The target is a desulfoferrodoxin ferrous iron-binding domain-containing protein from the Terrabacteria group.

Target sequence: MPEAPILGPVNMVADLSVASDFEKKHTPHIEAATVDGVGIVSVTVGWGVPHPNQPDHFIGWIELFAGEASIARFDLSPVVTAPTVSVAVDLEPGTVVRAVEHCNLHGLWAAELTL

Starting minibinder: GRRARRRRLLRILREARRSLRSLEGDSDDVHAAVFPPDFDPGDLSGPLPVVYKARFKRGSPARRAQARMVRIMIRRLERALRAS

The predicted pose of the binder on its target:
Amino acid sequence: MPEAPILGPVNMVADLSVASDFEKKHTPHIEAATVDGVGIVSVTVGWGVPHPNQPDHFIGWIELFAGEASIARFDLSPVVTAPTVSVAVDLEPGTVVRAVEHCNLHGLWAAELTL
Amino acid sequence: GRRARRRRLLRILREARRSLRSLEGDSDDVHAAVFPPDFDPGDLSGPLPVVYKARFKRGSPARRAQARMVRIMIRRLERALRAS
């Protein structure tokens, strides 16, 4: 089976500055930092425009990729865990990091950040 | 109070150690302790770490980096407990 989920294609917003609130709340926000010499990539769904976190409407998981390679996937607990994660990385500058998240009602959404 | 703060630090330390053991184990499925960038063991009124069920490919650079970060945080937590 393809890596695409059974709930449809992966949605990716080209320009957030003109995106709707619906697109903004679903688009993963990626930040990169260095803490004590360790590279950290953080992902938040609902940055700026909050996403619901309720028993019937939630972000189920977030997965991070470096190019085509999966870095890590975080399975979230509805209501209990906020849709924000981070992972330590050891990646070269210029690497494209891609975050994909699953909203149980509205499918898959992605964003990218070039390190 | 002081006693409540120690109990919270001990809980966080236990979860961090559990996370490290899973990262050092033989399964892609782990318990990932995620520490906020501004986490301060000396001031637990701020953001606290959360443990997620996660998948990290065994032997991957990301998994090794995650284990290294958790070890750093364990040392900070242990230092905070000695000072408390």

Every structure and binding outcome here is predicted by computation, and none is measured.

## Step 1: Ala62Lys

If Ala62Lys is made, the binder is predicted to bind the target worse. Ala62, in the binder's second helix, rests against target Ile71. With lysine, no reliable complex emerges, perhaps because a long, charged side chain fits this nonpolar spot poorly.

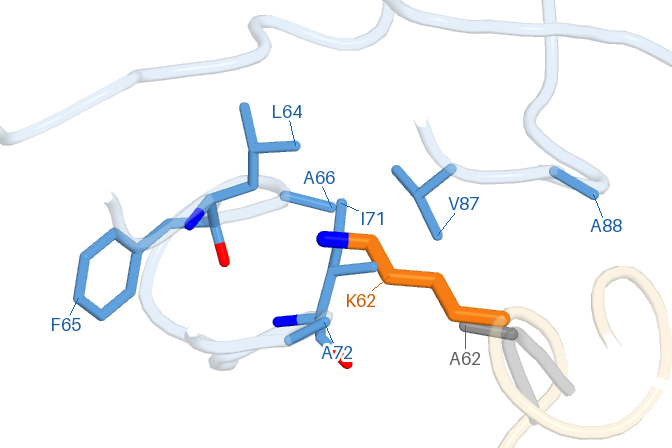
Ala62Lys laid onto the earlier design's pose, with the old side chain gray, the new one orange and target residues, including Ile71, Ala72 and Val87, blue. Each close-up shows one of several predicted models, with close polar atoms joined by dashes; the text follows the consensus of the predictions, so the two can differ.

## Step 2: Ala32Leu

The Ala32Leu variant is expected to bind more weakly than the running best. Ala32, in the binder's first strand, only grazes target Phe74. Leucine leaves the binder's placement uncertain, suggesting too little room for extra bulk.

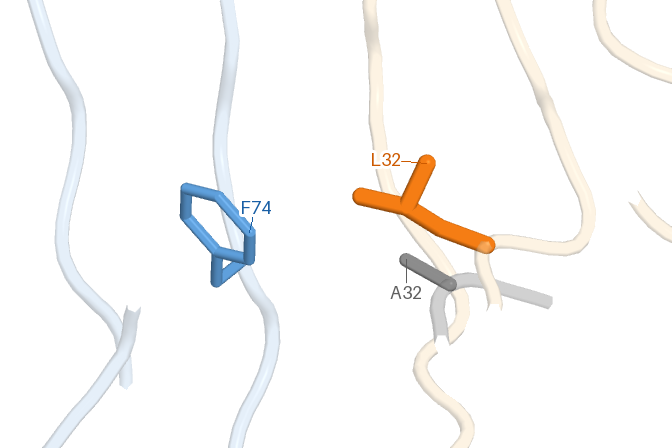
Ala32Leu beside target Phe74.

## Step 3: Ala65Leu

Ala65Leu is worth a look, because it leaves predicted binding about the same. Ala65, in the second helix, touches target Ala88 and Val89. Leucine also reaches target Asp90, but the added contact brings no evident benefit, so alanine stays.

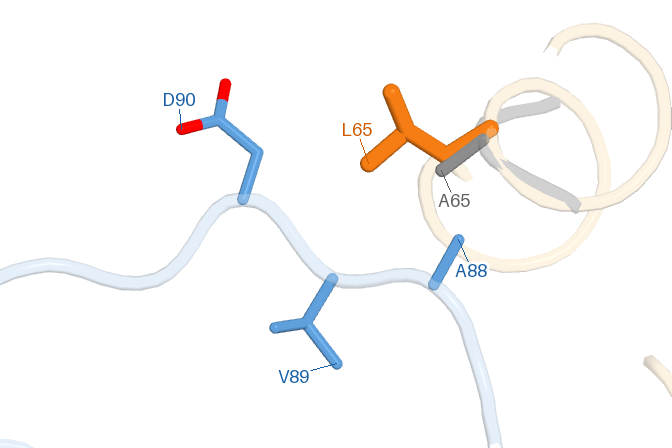
Ala65Leu with target Ala88, Val89 and Asp90.

## Step 4: Ala54Ser

Ala54Ser makes for a looser predicted binder than the running best. Ala54, in the second strand, lies against target Phe74. The serine variant has no dependable pose, possibly because a hydroxyl is costly to bury against an aromatic ring.

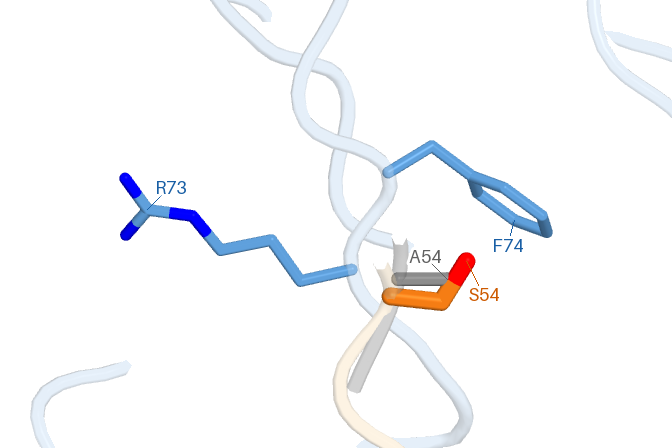
Ala54Ser with target Arg73 and Phe74.

## Step 5: Ala65Val

With Ala65Val, the binder is expected to bind worse. Alanine's contacts with target Ala88 and Val89 give way to an uncertain complex. Since the larger leucine is tolerated, shape is a likelier cause than size: valine branches close to the backbone, which suits helices poorly.

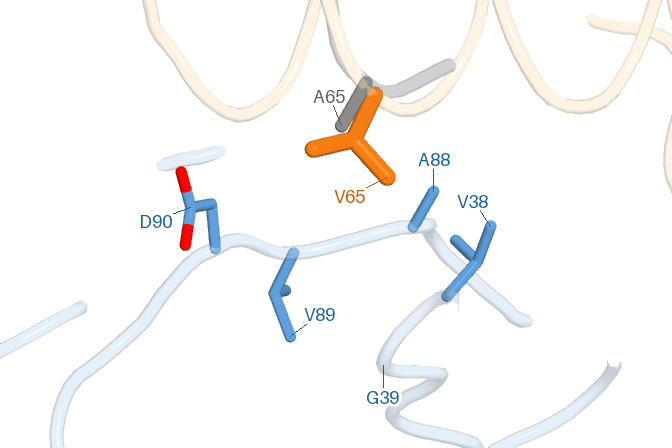
Ala65Val laid onto the earlier design's pose, near target Val38, Ala88, Val89 and Asp90.

## Step 6: Gln66Tyr

The Gln66Tyr variant shows weaker computed binding than the running best. Gln66, in the second helix, hydrogen-bonds to the backbone of target Ala88. Tyrosine yields no trustworthy placement, and its rigid ring probably cannot reproduce the flexible amide's bond.

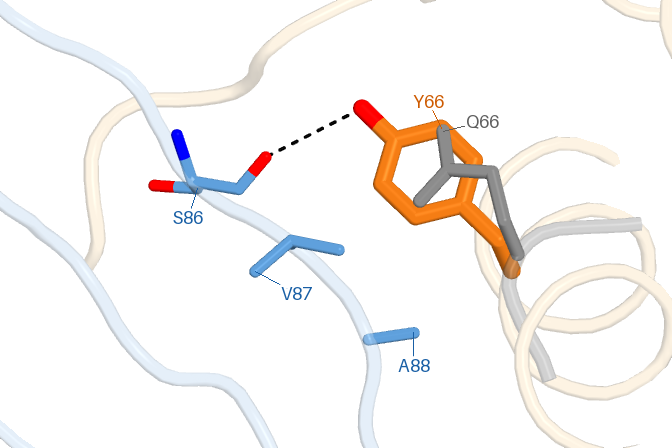
Gln66Tyr with target Ser86, Val87 and Ala88.

## Step 7: Lys53Gly

Lys53Gly deserves attention, because it impairs predicted binding. Lys53, in the second strand, pairs backbone to backbone with target Asp75. Glycine could make the same hydrogen bond, yet the variant cannot be placed reliably. Its flexibility may unsettle the strand.

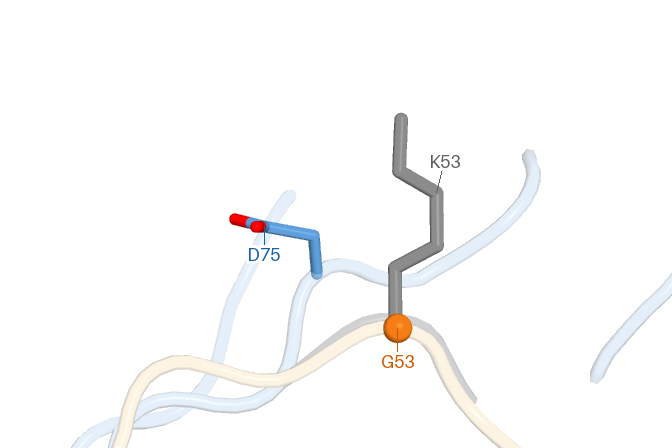
Lys53Gly beside target Asp75.

## Step 8: Arg55Trp

Arg55Trp is modelled as neither tighter nor looser than the running best. Arg55, in the second strand, lies against target Arg73, bringing like charges together. Tryptophan removes that repulsion, keeps the backbone hydrogen bond to Arg73, and touches target Met1, Pro2 and Ser70. Binder Ala32 and Val34 also gain packing. The backbone bond may matter more here than the side chain, and arginine stays.

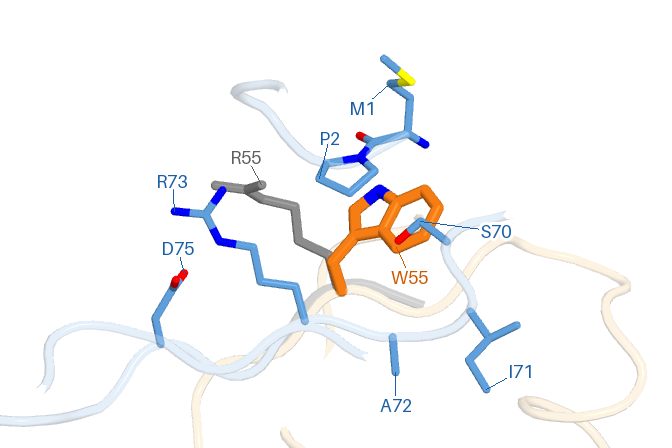
Arg55Trp with target residues including Met1, Pro2, Ser70 and Arg73.

## Step 9: Val34Gln

If Val34Gln is made, binding is predicted to worsen. Val34, in the first strand, sits against target Ser86, whereas the glutamine variant finds no convincing pose. The position seems to need a nonpolar side chain.

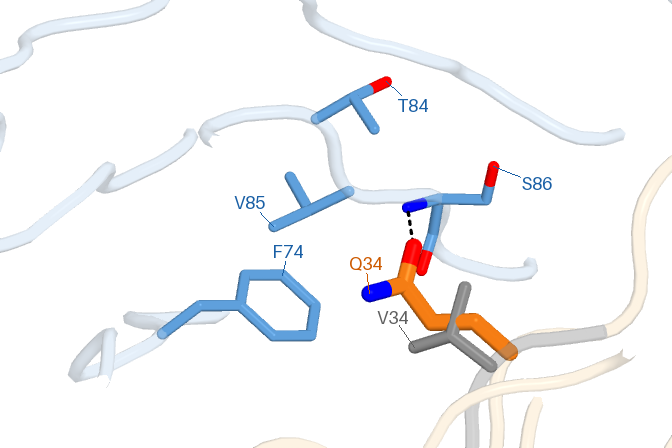
Val34Gln with target Phe74, Thr84, Val85 and Ser86.

## Step 10: Tyr52Val

The Tyr52Val variant is expected to bind far more strongly than the running best. Tyr52, in the second strand, contacts target Phe74, Leu76, Thr81 and Val85 and hydrogen-bonds to the backbone of target Thr84. Valine keeps only Phe74, but binder Ala32 now packs against that ring too, and binder Val34 reaches target Val85.

A compact residue that favors strands may let both strands seat better, outweighing the contacts lost with tyrosine. The mutation is carried forward.

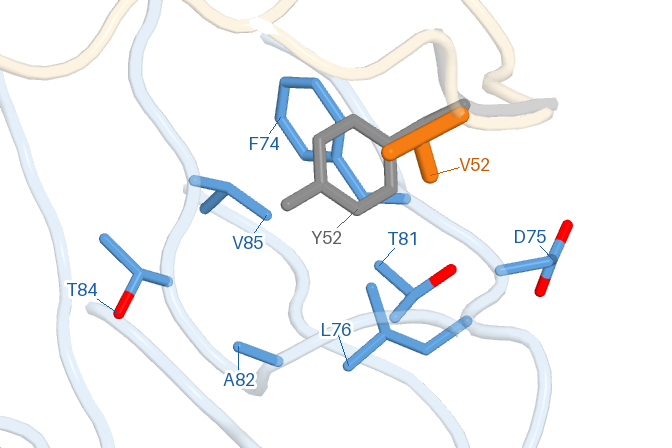
Tyr52Val with target residues including Phe74, Leu76, Thr81, Thr84 and Val85.

## Step 11: Ala54Gly

Ala54Gly is instructive, because it weakens modelled binding. Alanine packs against target Phe74, while glycine only skims it and target Arg73. Binder Val52 gains a contact with target Thr81, evidently without compensating. Together with the serine result, this suggests that a plain methyl group suits the site.

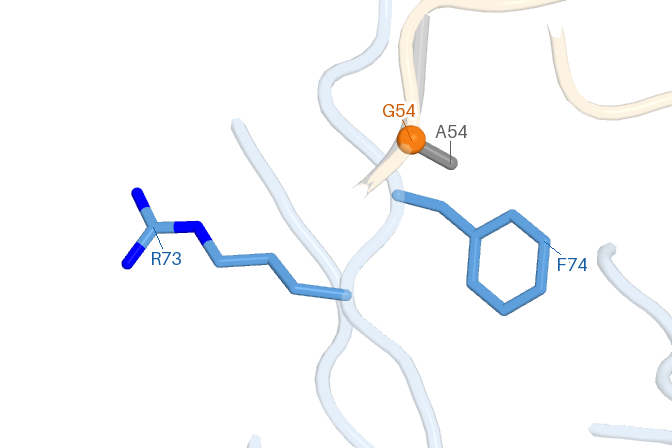
Ala54Gly with target Arg73 and Phe74.

## Step 12: Lys57Pro

Lys57Pro leaves the binder about as tight as the running best in the prediction. Lys57 sits in a loop with no lasting target contact. Proline merely brushes target Ser70 and Ile71, apparently too lightly to matter, and is not kept.

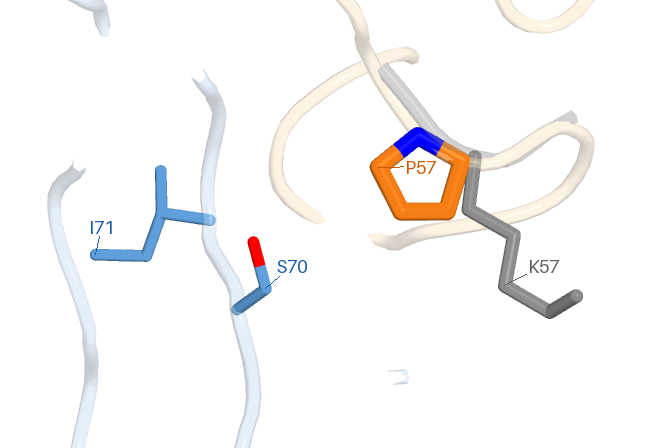
Lys57Pro with target Ser70 and Ile71.

## Step 13: Phe56Leu

If Phe56Leu is made, the binder is expected to bind about equally well. Phe56, in a binder loop, touches target Ala72, Phe74 and Val87, and leucine retains only Ala72. Binder Ala32 and Ala62 also lose their packing against target Phe74 and Ile71, respectively. The contacts do not explain why so little changes. Phenylalanine stays.

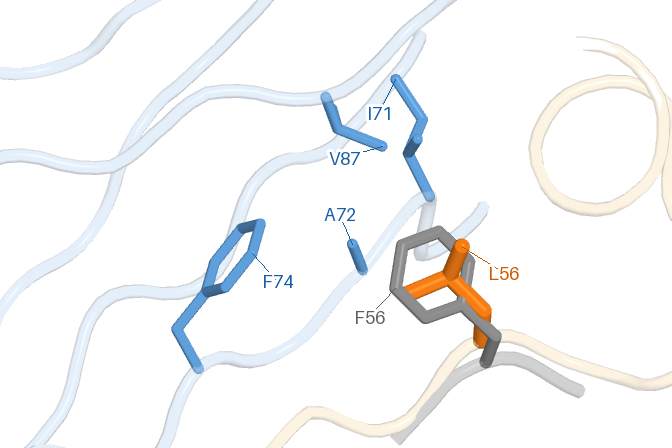
Phe56Leu with target Ile71, Ala72, Phe74 and Val87.

## Step 14: Val50Gln

The Val50Gln variant shows stronger predicted binding than the running best. Val50, in the second strand, has no consistent partner on the target. The longer, polar glutamine hydrogen-bonds to the backbone of target Ala82 and Thr84, which valine's side chain cannot do. These bonds plausibly anchor this part of the strand, and the mutation is kept.

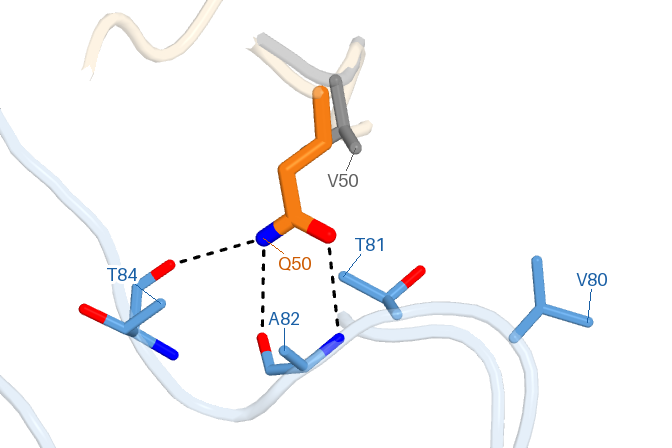
Val50Gln with target Val80, Thr81, Ala82 and Thr84.

## Step 15: Ser45Arg

Ser45Arg merits a look, because it adds a charge yet hardly moves computed binding. Neither residue at this loop position makes steady contact with the target, which probably explains the indifference. Serine stays.

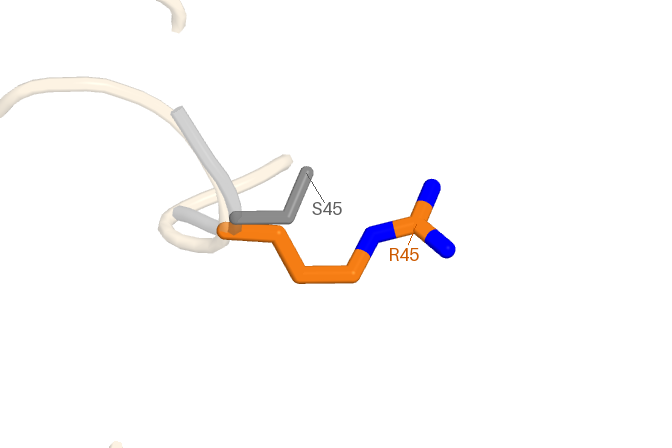
Ser45Arg, with no target residue close enough to be drawn.

## Step 16: Lys57Pro

Lys57Pro, now on the design carrying Gln50, is again predicted to be neither tighter nor looser than the running best. As before, a loop lysine without a stable partner gives way to a proline that grazes target Ser70 and Ile71. Lysine is retained.

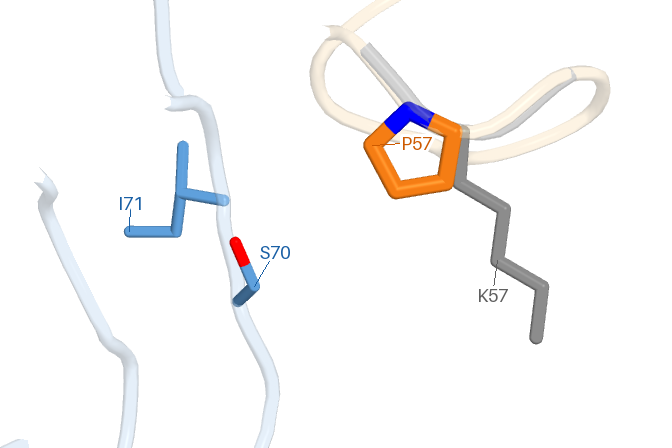
Lys57Pro beside target Ser70 and Ile71.

## Step 17: Val34Leu

With Val34Leu, the binder is predicted to bind better. Like valine, leucine contacts target Phe74, Val85 and Ser86, but the surroundings shift. Binder Pro37 gains packing with target Ala33, binder Gln50 gains it with target Ala82, and binder Met69 trades target Ala88 for Val35. Binder Ala32 loses its packing against target Phe74, and binder Phe35 its backbone hydrogen bond to target Ser86.

The larger nonpolar side chain may fill the site more fully, which would fit glutamine's poor showing, though the shifts elsewhere could contribute. The mutation is carried forward.

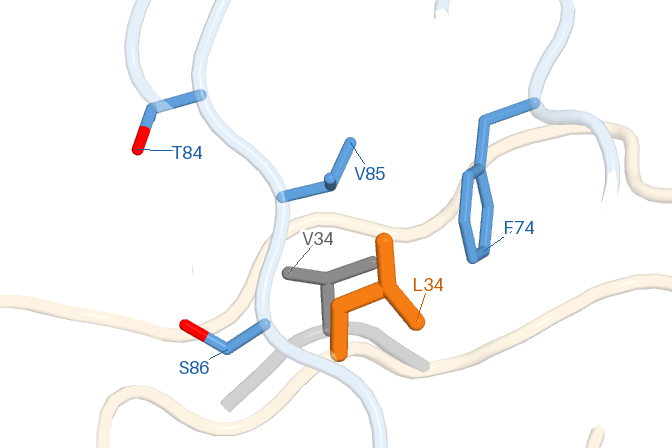
Val34Leu with target Phe74, Thr84, Val85 and Ser86.

## Step 18: Ile72Arg

The Ile72Arg variant is expected to bind on par with the running best. Ile72, in the second helix, leans on target Asp36, whereas arginine only brushes it and target Val38. Binder Arg68 gains a salt bridge to target Asp90, and binder Met69 returns from target Val35 to Ala88. Binder Leu34 and Pro37 lose target Ser86 and Ala33, respectively. Gains and losses may cancel, and isoleucine stays.

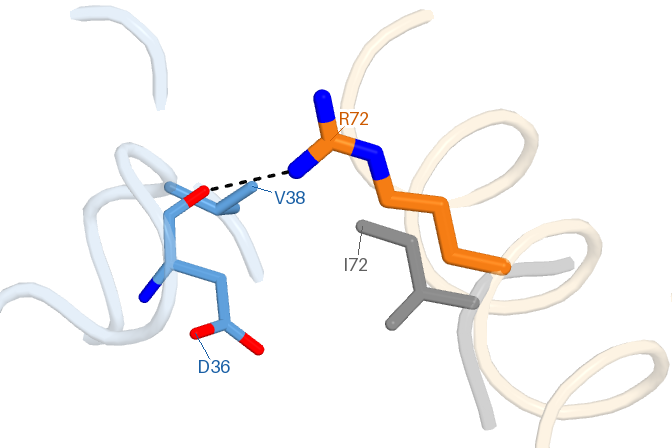
Ile72Arg with target Asp36 and Val38.

## The overall best

The best design carries Tyr52Val, Val50Gln and Val34Leu. It is predicted to bind far better than the start, with a confidently modelled interface.

Final sequence: GRRARRRRLLRILREARRSLRSLEGDSDDVHAALFPPDFDPGDLSGPLPQVVKARFKRGSPARRAQARMVRIMIRRLERALRAS

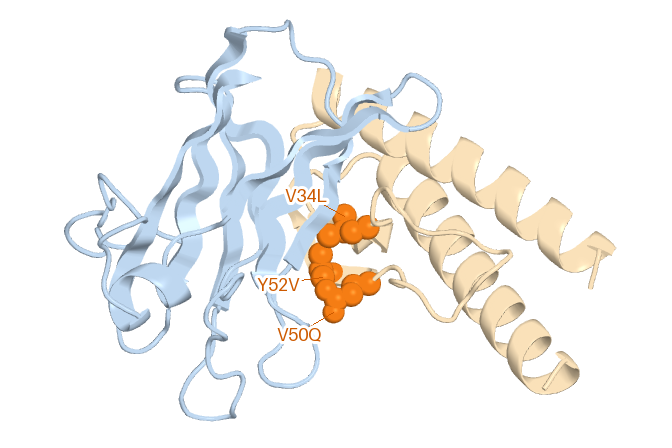
The whole final complex, with the target pale blue, the binder pale orange and the side chains that differ from the start as orange spheres.

## What this target wants

The predictions favor a binder strand that pairs with the target's backbone, joining binder positions 53 and 55 to target Asp75 and Arg73. Around target Phe74 they favor nonpolar side chains of well-matched size: valine at binder position 52, alanine at 54 and leucine at 34. Glutamines at binder positions 50 and 66 supply hydrogen bonds to the target's backbone, and the helix presents a small Ala62 to target Ile71.

Binder positions 45, 55, 56, 57 and 72 tolerate the replacements tried, and 65 accepts alanine or leucine. The predictions argue against bulk at binder positions 32 and 52, glycine at 53 or 54, serine at 54, glutamine at 34, lysine at 62, valine at 65 and tyrosine at 66.